# Substitutions in a nanobody against a Moritella HPt domain-containing protein

The starting design is a 122-residue nanobody (VHH) that sits against a helical surface of an HPt domain-containing protein from Moritella.

Target sequence, possibly a single domain of the protein: MESTIINESVFSQLLVDVGEEMLPALVAVFNEETTERISDLQNLMVNIDNNKVAQSCHSIKSSAGTYGALIVQQHAEELEVMAKSNSTGEVQLKLPLLISSLQDAINALALRCD

Starting design: QLQLVESGGGLVQPGGSLRLSCEASGFVSDILYMGWYRQAPGKQRELVAFILSSGNALYADSVKGRFTISRDNAKNTVYLQMNSLRPEDTAIYYCATKAFPSPGSPEQEYYWGKGTPVTVSS

Co-folded model of the target and the binder:
């Protein structure tokens, strides 16, 4: 069920690459990075800056790809394209979807540490 | 396509230091993380250190406090500063990268260097 939020093939391969003992550290890093990114995006919703949205989405896409958060990765990719096209209305409508998917990914990874 | 070239290996006495470099050349869309692995004769390849796209570094317990990984994004180069070297650190050191090879692709690919030997001996 949580596999749709975190892709098991990608995440398992990450653990193979770096060692399963790294799991708590990886989750802690993701939580800290993503909490800061959610805060930044919430501030951007108040006053859209397309360049900053694009930069944030680019960073989020890389982080999501690393951990297998494929829904986050897809939302970030789409939003980055919209921001680069100066589609501010669509950016404003889609930012909450990205933020929600980031929160879902934090929760899903936390379950892996139990 | 993407090529990784290690340098900086060599022979050093116990307690000495070396700095390894790994320069990436060629094209990838996004680098997800970069790391150093090592393989001693007759042993399996093991992680030494890796650095996430965010800049966060993680280390194997055997090297914590002695080795430091760092990254120069402008040069697509990762470094491994190795201090307080021990005979147990003798190995071929490999640089590895996981990346998206092209924009919009969901596929992630691995890229490995050919290795640089490090020998720690009196």
């Amino acid at each position: 069920m949580e596999s749709t939020i975190i892709n098991e093939s990608v995440f398992s391969q990450l653990l193979v690459d770096v060692g399963e003992e790294m799991l708590p550290a990886l989750v802690a890093v993701f939580n800290e990075e993503t909490t800061e990114r959610i805060s930044d995006l919430q501030n951007l919703m108040v006053n859209i800056d397309n360049n900053k949205v694009a930069q944030s989405c680019h960073s989020i896409k890389s982080s999501a790809g690393t951990y297998g958060a494929l829904i986050v990765q897809q939302h970030a990719e789409e939003l980055e394209v919209m921001a680069k096209s100066n589609s501010t209305g669509e950016v404003q409508l889609k930012l909450p979807l990205l933020i929600s998917s980031l929160q879902d990914a934090i929760n899903a990874l936390a379950l892996r540490c139990d | 396509q993407l090529q990784l070239v290690e340098s900086g290996g060599g022979l050093v006495q116990p307690g000495g230091s070396l700095r390894l470099s790994c320069e990436a050349s060629g094209f990838v869309s996004d680098i997800l993380y970069m790391g150093w692995y090592r393989q001693a004769p007759g042993k399996q390849r093991e992680l030494v250190a890796f650095i996430l796209s965010s800049g966060n570094a993680l280390y194997a317990d055997s090297v914590k406090g002695r080795f430091t990984i760092s990254r120069d994004n402008a040069k697509n180069t990762v470094y491994l500063q190795m201090n307080s070297l021990r005979p147990e650190d003798t190995a071929i050191y490999y640089c590895a990268t996981k990346a998206f090879p092209s924009p919009g692709s969901p596929e992630q690919e691995y890229y490995w260097g050919k290795g640089t030997p490090v020998t720690v001996s009196s």

All structures and outcomes here are computed predictions, not measurements, and real binding may differ.

Binder residues Y33, Y37, K98 and Y110 gather around target D17, with K98 forming a salt bridge. Binder L47, F50, L52 and L58 cover a hydrophobic patch made of target V18, A25, L26 and V29. In CDR2, S54 and N56 hydrogen-bond to target E33. Binder D30, L32, F100 and Q108 reach a further stretch that includes target H58, S62, G65 and Q73.

Each variant is built from, and compared with, the best design so far, called the reference.

## D30L, Y33V and L58Y

Predicted affinity with D30L, Y33V and L58Y falls far below that of the reference. Before the change, binder D30 hydrogen-bonds to target H58, and binder L58 rests on target A25 and L26. Binder Y33 lies against target L14, D17 and T66, with a hydrogen bond to D17. The variant cannot be placed reliably. Valine lacks the reach and hydroxyl of tyrosine, but any of the substitutions could be responsible.

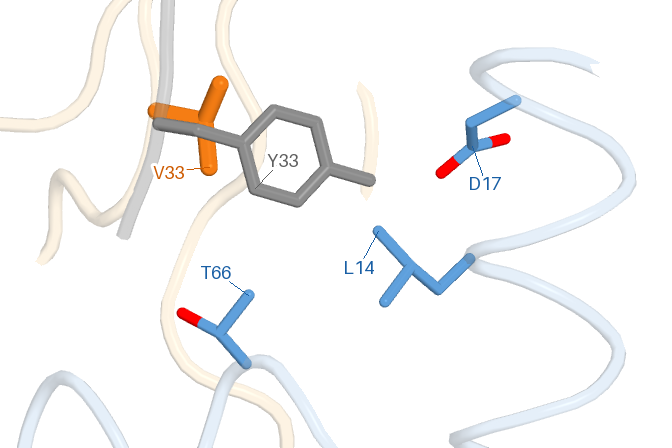
Y33V laid onto the earlier pose, with the old side chain in gray, the new one in orange and target L14, D17 and T66 in blue. These views use one predicted model apiece and draw its polar contacts as dashes; the text counts only contacts that most of the models share.

## F50Y

The F50Y variant is predicted to be a much weaker binder than the reference. F50, in CDR2, contacts target V18 and L26, whereas the tyrosine variant has no dependable pose. Only a hydroxyl is added, which suggests that this hydrophobic site lacks either the room or a partner for it.

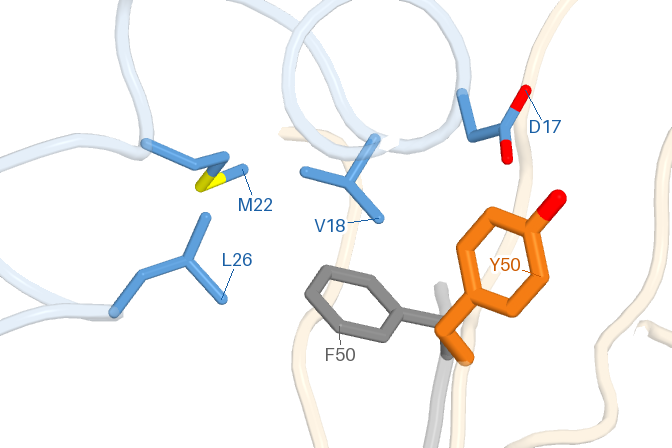
F50Y beside target D17, V18, M22 and L26.

## K98L

With K98L, modelled binding weakens sharply. K98, in CDR3, pairs with the negative charge of target D17, which leucine cannot do, and the variant's position on the target is uncertain. The salt bridge probably helps anchor the binder.

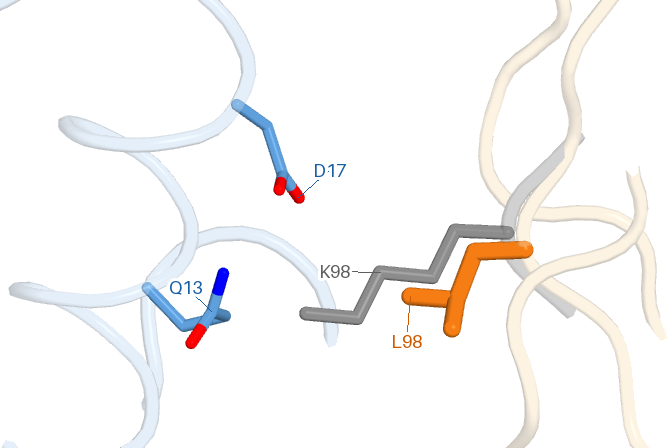
K98L laid onto the earlier pose, near target Q13 and D17.

## N56R

Should N56R be adopted, the target is expected to be held more tightly. This CDR2 position stays against target V29 and trades a hydrogen bond to target E33 for a salt bridge with target E32. Packing is lost between binder L52 and target V29, and between binder S54 and target E33. Arginine plausibly suits a spot where hydrophobic surface meets acidic side chains. The variant becomes the reference.

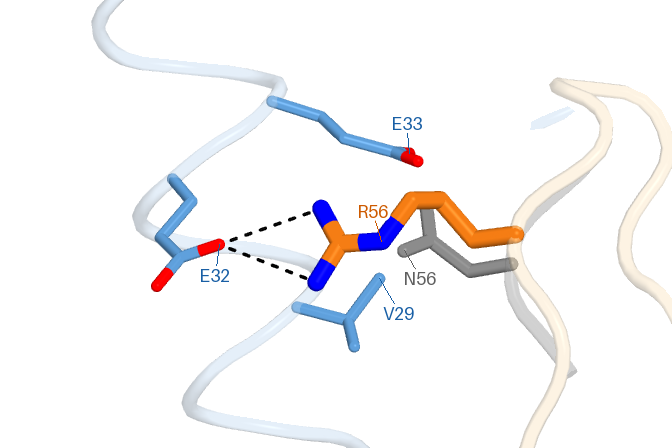
N56R with target V29, E32 and E33.

## D30Q

When introduced, D30Q has little effect on predicted binding. In the reference, D30 of CDR1 only grazes target H58 and K61. Glutamine lies against both and against target S62, hydrogen-bonding to S62 and the H58 backbone. The backbone of binder I31 also bonds to target S62. These additions may merely repay the cost of displacing water, and D30 stays.

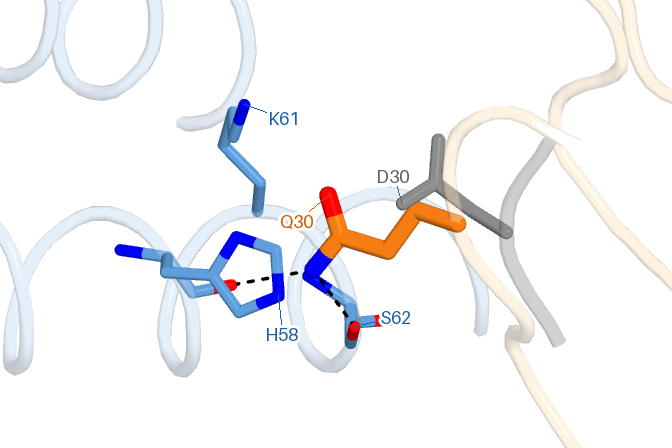
D30Q alongside target H58, K61 and S62.

## R56V

Computed affinity is roughly retained after R56V. Valine keeps the contact with target V29 and gives up the salt bridge to target E32, so that bridge appears dispensable. Asparagine also touches V29, which leaves arginine's advantage over it unexplained by the contacts. The reference keeps R56.

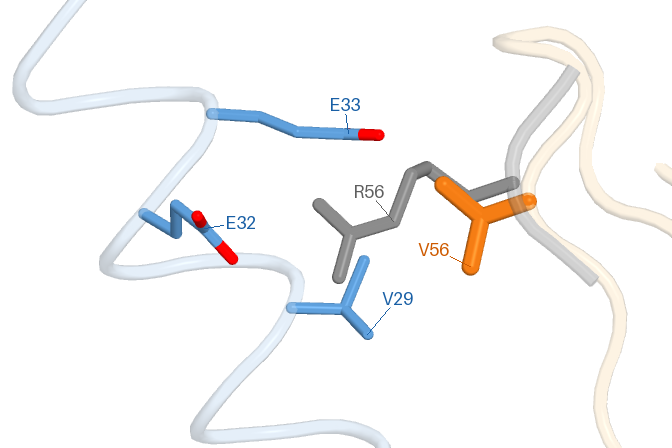
R56V facing target V29, E32 and E33.

## L58R

The L58R variant is expected to bind far more weakly than the reference. Binder L58, in CDR2, rests on target L26, and with arginine no convincing complex emerges. A long, charged side chain is probably a poor match for this hydrophobic patch.

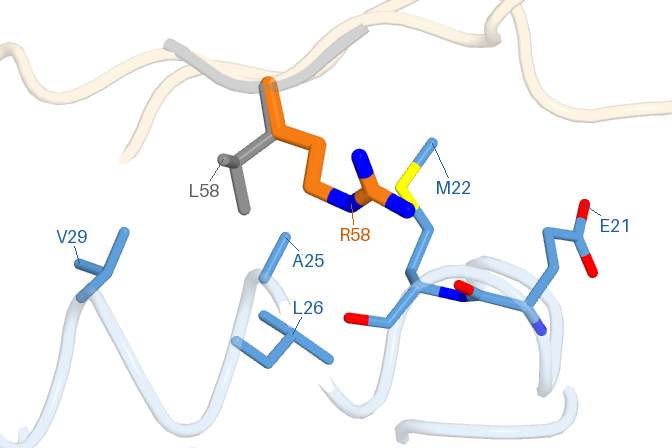
L58R laid onto the earlier pose, with target E21, M22, A25, L26 and V29.

## Y33D

With Y33D, predicted binding drops steeply. The CDR1 tyrosine spans target L14, D17 and T66, while aspartate makes no lasting contact. The salt bridge from binder K98 to target D17 also disappears, and new packing elsewhere, on target V29, H58 and K61, does not compensate. Losing the ring and placing a negative charge near target D17 are both likely costs.

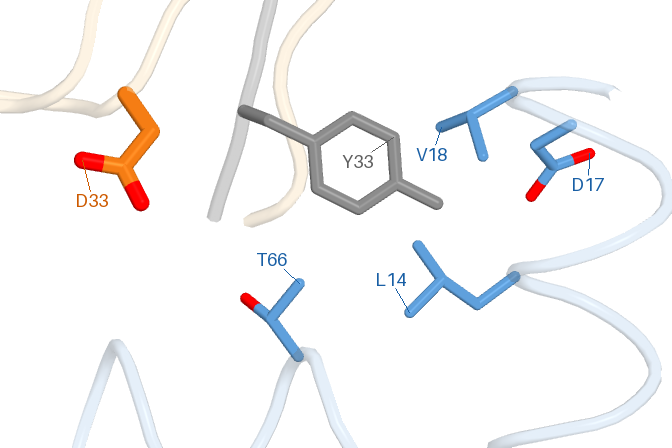
Y33D near target L14, D17, V18 and T66.

## L58W

Should L58W be adopted, the predicted hold on the target is much weaker. Leucine fits against target L26, but the tryptophan variant cannot be positioned with confidence. Together with the arginine result and the earlier variant containing tyrosine, this suggests that the site has little room for anything larger than leucine.

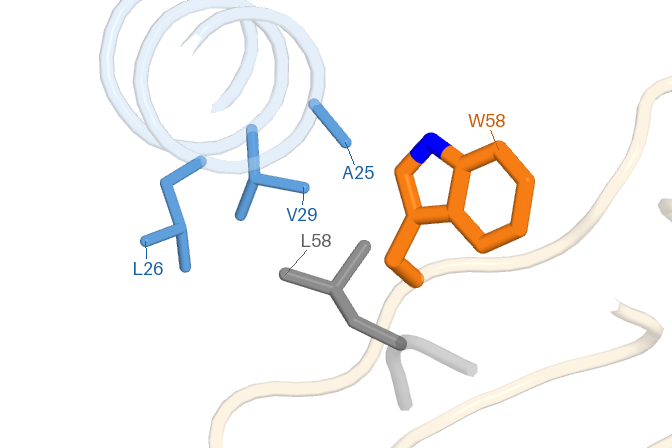
L58W beside target A25, L26 and V29.

## F100Y

When introduced, F100Y improves modelled binding. F100, in CDR3, only brushes target Q73 in the reference, and tyrosine forms a hydrogen bond with it. This is the same chemical change as F50Y, but here the hydroxyl finds a polar partner, which probably accounts for the gain. Y100 joins R56 in the reference.

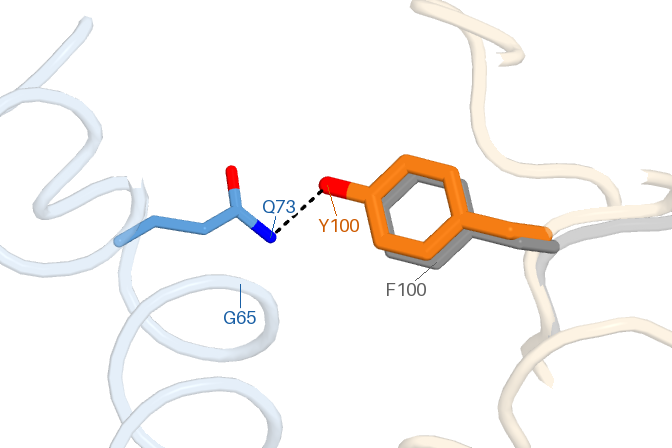
F100Y with target G65 and Q73.

## R56K, K98A and Y110F

Expected affinity with R56K, K98A and Y110F is greatly diminished. In the reference, binder R56 contacts target V29 and E32, while binder K98 and Y110 meet target D17. The variant has no trustworthy pose. Loss of the K98 salt bridge is a likely contributor, given K98L, although the separate effects are unresolved.

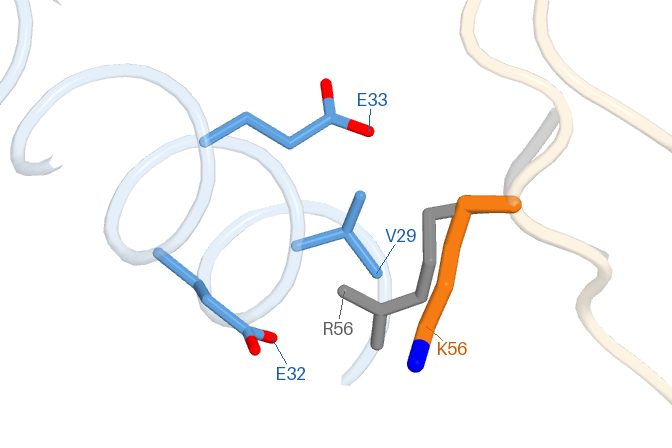
R56K near target V29, E32 and E33.

## P101V

The P101V variant is a weaker binder than the reference in the prediction. Neither side chain at this CDR3 position touches the target consistently. Binder Y100 gains a hydrogen bond to the backbone of target K61, and binder L58 loses contact with target A25. Proline may help by restraining the loop, but the contacts give no clear explanation.

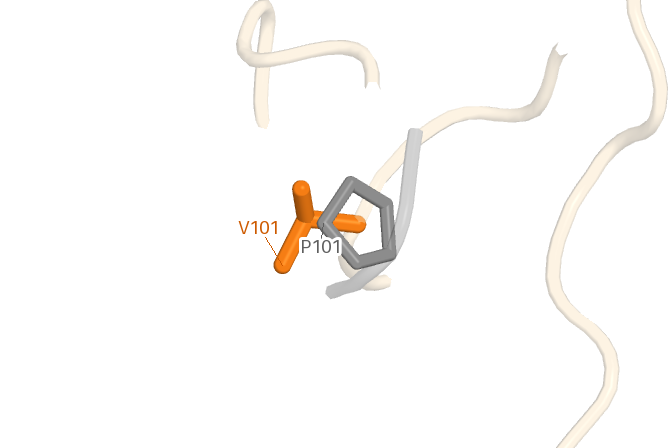
P101V, with no target residue close enough to draw.

## Y110K

With Y110K, computed binding holds about steady. Lysine at this CDR3 position lies against target D17, as tyrosine does, and adds a salt bridge. Because binder K98 already pairs with that aspartate, another positive charge may add little. The reference is unchanged.

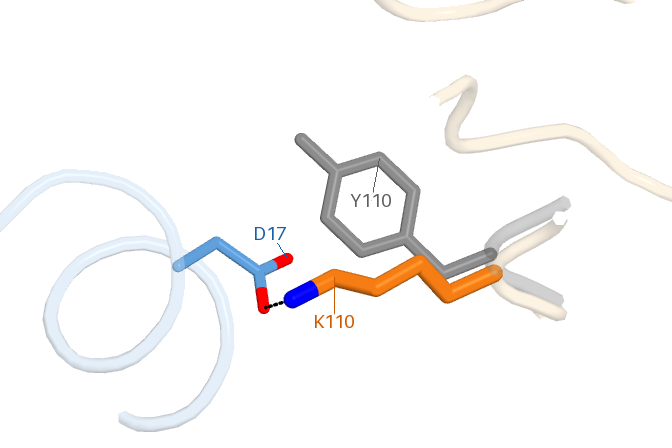
Y110K next to target D17.

## P106L

Should P106L be adopted, the target is predicted to be held about as tightly. Neither proline nor leucine makes a persistent target contact here. This part of CDR3 seems more tolerant than position 101, and the reference keeps P106.

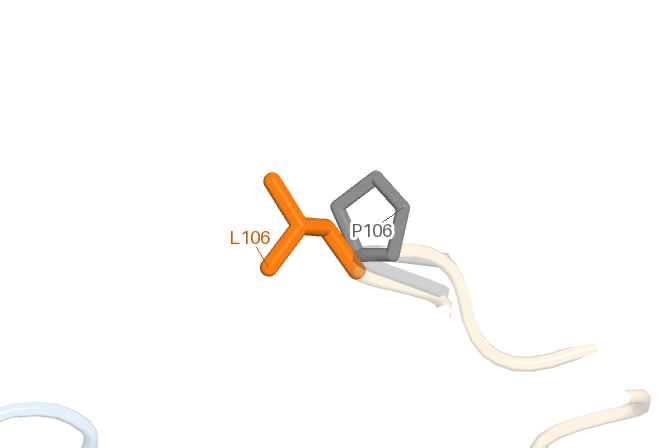
P106L, with no target residue within drawing range.

## S53R

When introduced, S53R severely impairs predicted binding. The CDR2 serine skims target S62 and S63, and arginine makes only a glancing contact with S62. Binder Y110 even gains packing on target Q13 and a hydrogen bond to target D17. The contacts do not explain the loss.

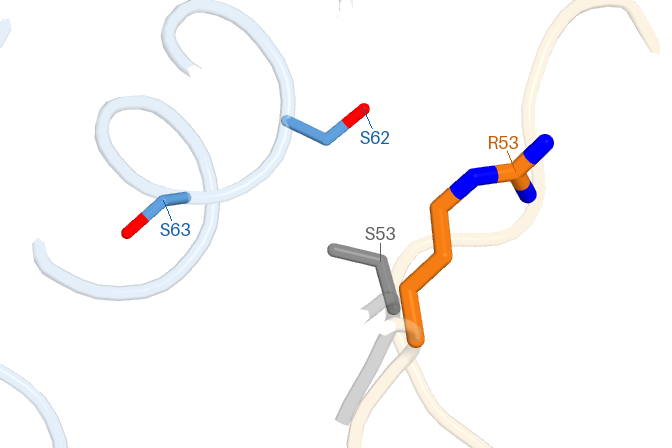
S53R beside target S62 and S63.

## M34D, L52F and Y110K

Modelled affinity with M34D, L52F and Y110K improves over the reference. In CDR2, L52 scarcely reaches target V29, T66 and Y67, whereas F52 settles against all of them and target L26. Binder K110 adds its salt bridge to target D17, and position 34 of CDR1 has no stable target contact before or after. Binder F50 gains contact with target L14, while binder L58 leaves target L26.

Since Y110K alone is about neutral, better filling of the hydrophobic surface by F52 is the likeliest explanation, though neither L52F nor M34D is tested alone. All three substitutions are carried forward.

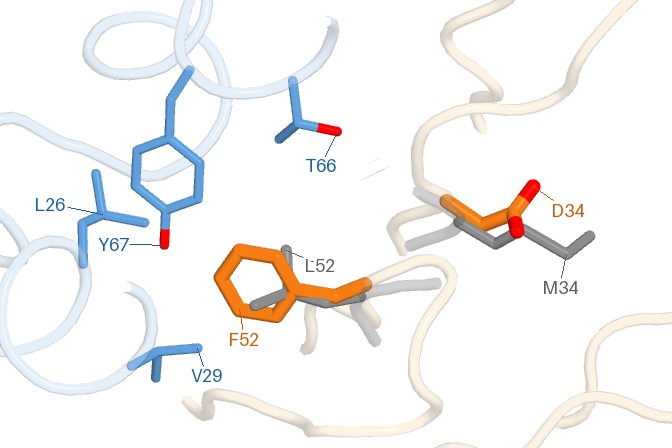
L52F and M34D, with target L26, V29, T66 and Y67.

## K110R

The K110R variant is essentially no different from the reference in predicted binding. Arginine preserves both the packing and the salt bridge with target D17, so either basic side chain appears to serve. K110 stays.

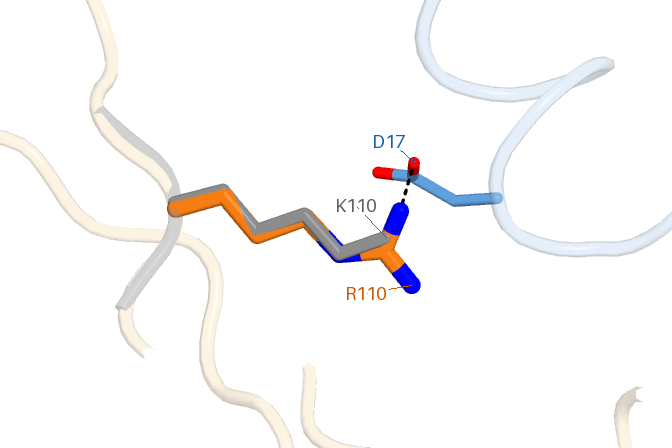
K110R next to target D17.

## Y59V, K98Y and Y100Q

With Y59V, K98Y and Y100Q, binding is expected to weaken greatly. Binder Y98 touches and hydrogen-bonds to target D17 but cannot form lysine's salt bridge. Binder Q100 keeps the hydrogen bond to target Q73, and position 59 of CDR2 remains in marginal contact with target M22.

The wider interface shifts. Contacts appear with target L26, T66 and L70, while binder L32 loses its packing on target S62, binder Q108 its bond to the target G65 backbone, and binder K110 its packing on target D17. The missing charge at position 98 is again a plausible cause, but it is not isolated here.

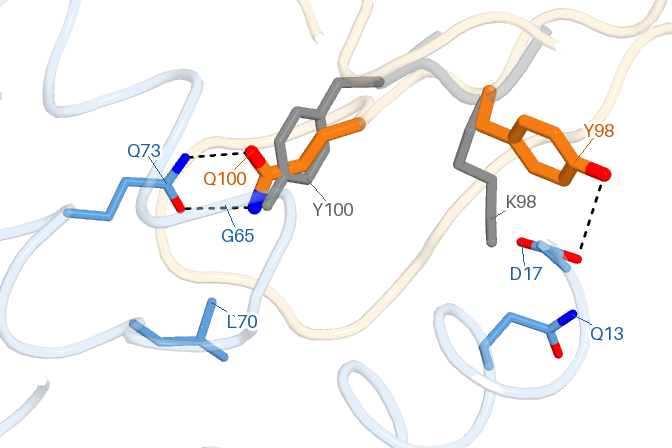
Y100Q and K98Y among target Q13, D17, G65, L70 and Q73.

## Y33N, R56V and Y100Q

Should Y33N, R56V and Y100Q be adopted, the target is expected to be held more weakly. Binder N33 hydrogen-bonds to target T66, as does the backbone of binder L32, but tyrosine's packing and its bond to target D17 are gone. Binder V56 keeps target V29 without the salt bridge to target E32, and binder Q100 still bonds to target Q73. R56V alone is about neutral in an earlier reference, so suspicion falls mainly on Y33N, although Y100Q may contribute.

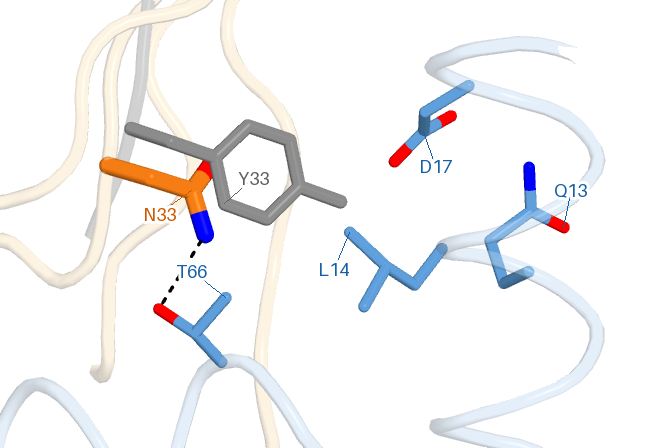
Y33N near target Q13, L14, D17 and T66.

## The final design

The best design overall carries M34D, L52F, N56R, F100Y and Y110K. It is predicted to bind far better than the starting design, and its interface is modelled with confidence.

Final sequence: QLQLVESGGGLVQPGGSLRLSCEASGFVSDILYDGWYRQAPGKQRELVAFIFSSGRALYADSVKGRFTISRDNAKNTVYLQMNSLRPEDTAIYYCATKAYPSPGSPEQEKYWGKGTPVTVSS

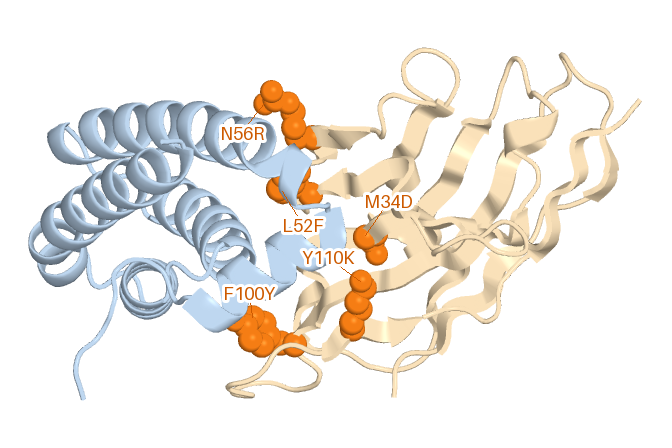
The whole final complex, with the target in pale blue, the binder in pale orange and the side chains that differ from the start as orange spheres.

## What this target wants from a binder

The predictions favor a binder that surrounds target D17, with lysine at binder position 98 for the salt bridge and tyrosine at 33 for both packing and hydrogen bonding. Binder position 110 accepts tyrosine, lysine or arginine.

On the hydrophobic surface around target L14, V18, A25, L26 and V29, they favor closely fitting nonpolar side chains: phenylalanine at binder position 50, leucine at 58 and probably phenylalanine at 52. Arginine or valine serves at binder position 56, and tyrosine at 100 supplies a hydrogen bond to target Q73.

The changes to avoid in the binder, according to these predictions, are removing the charge at 98 or the ring at 33, adding a hydroxyl at 50, enlarging or charging 58, placing arginine at 53 and exchanging P101 for valine. Extra polar contacts, as at positions 30 and 110, do not by themselves raise predicted affinity.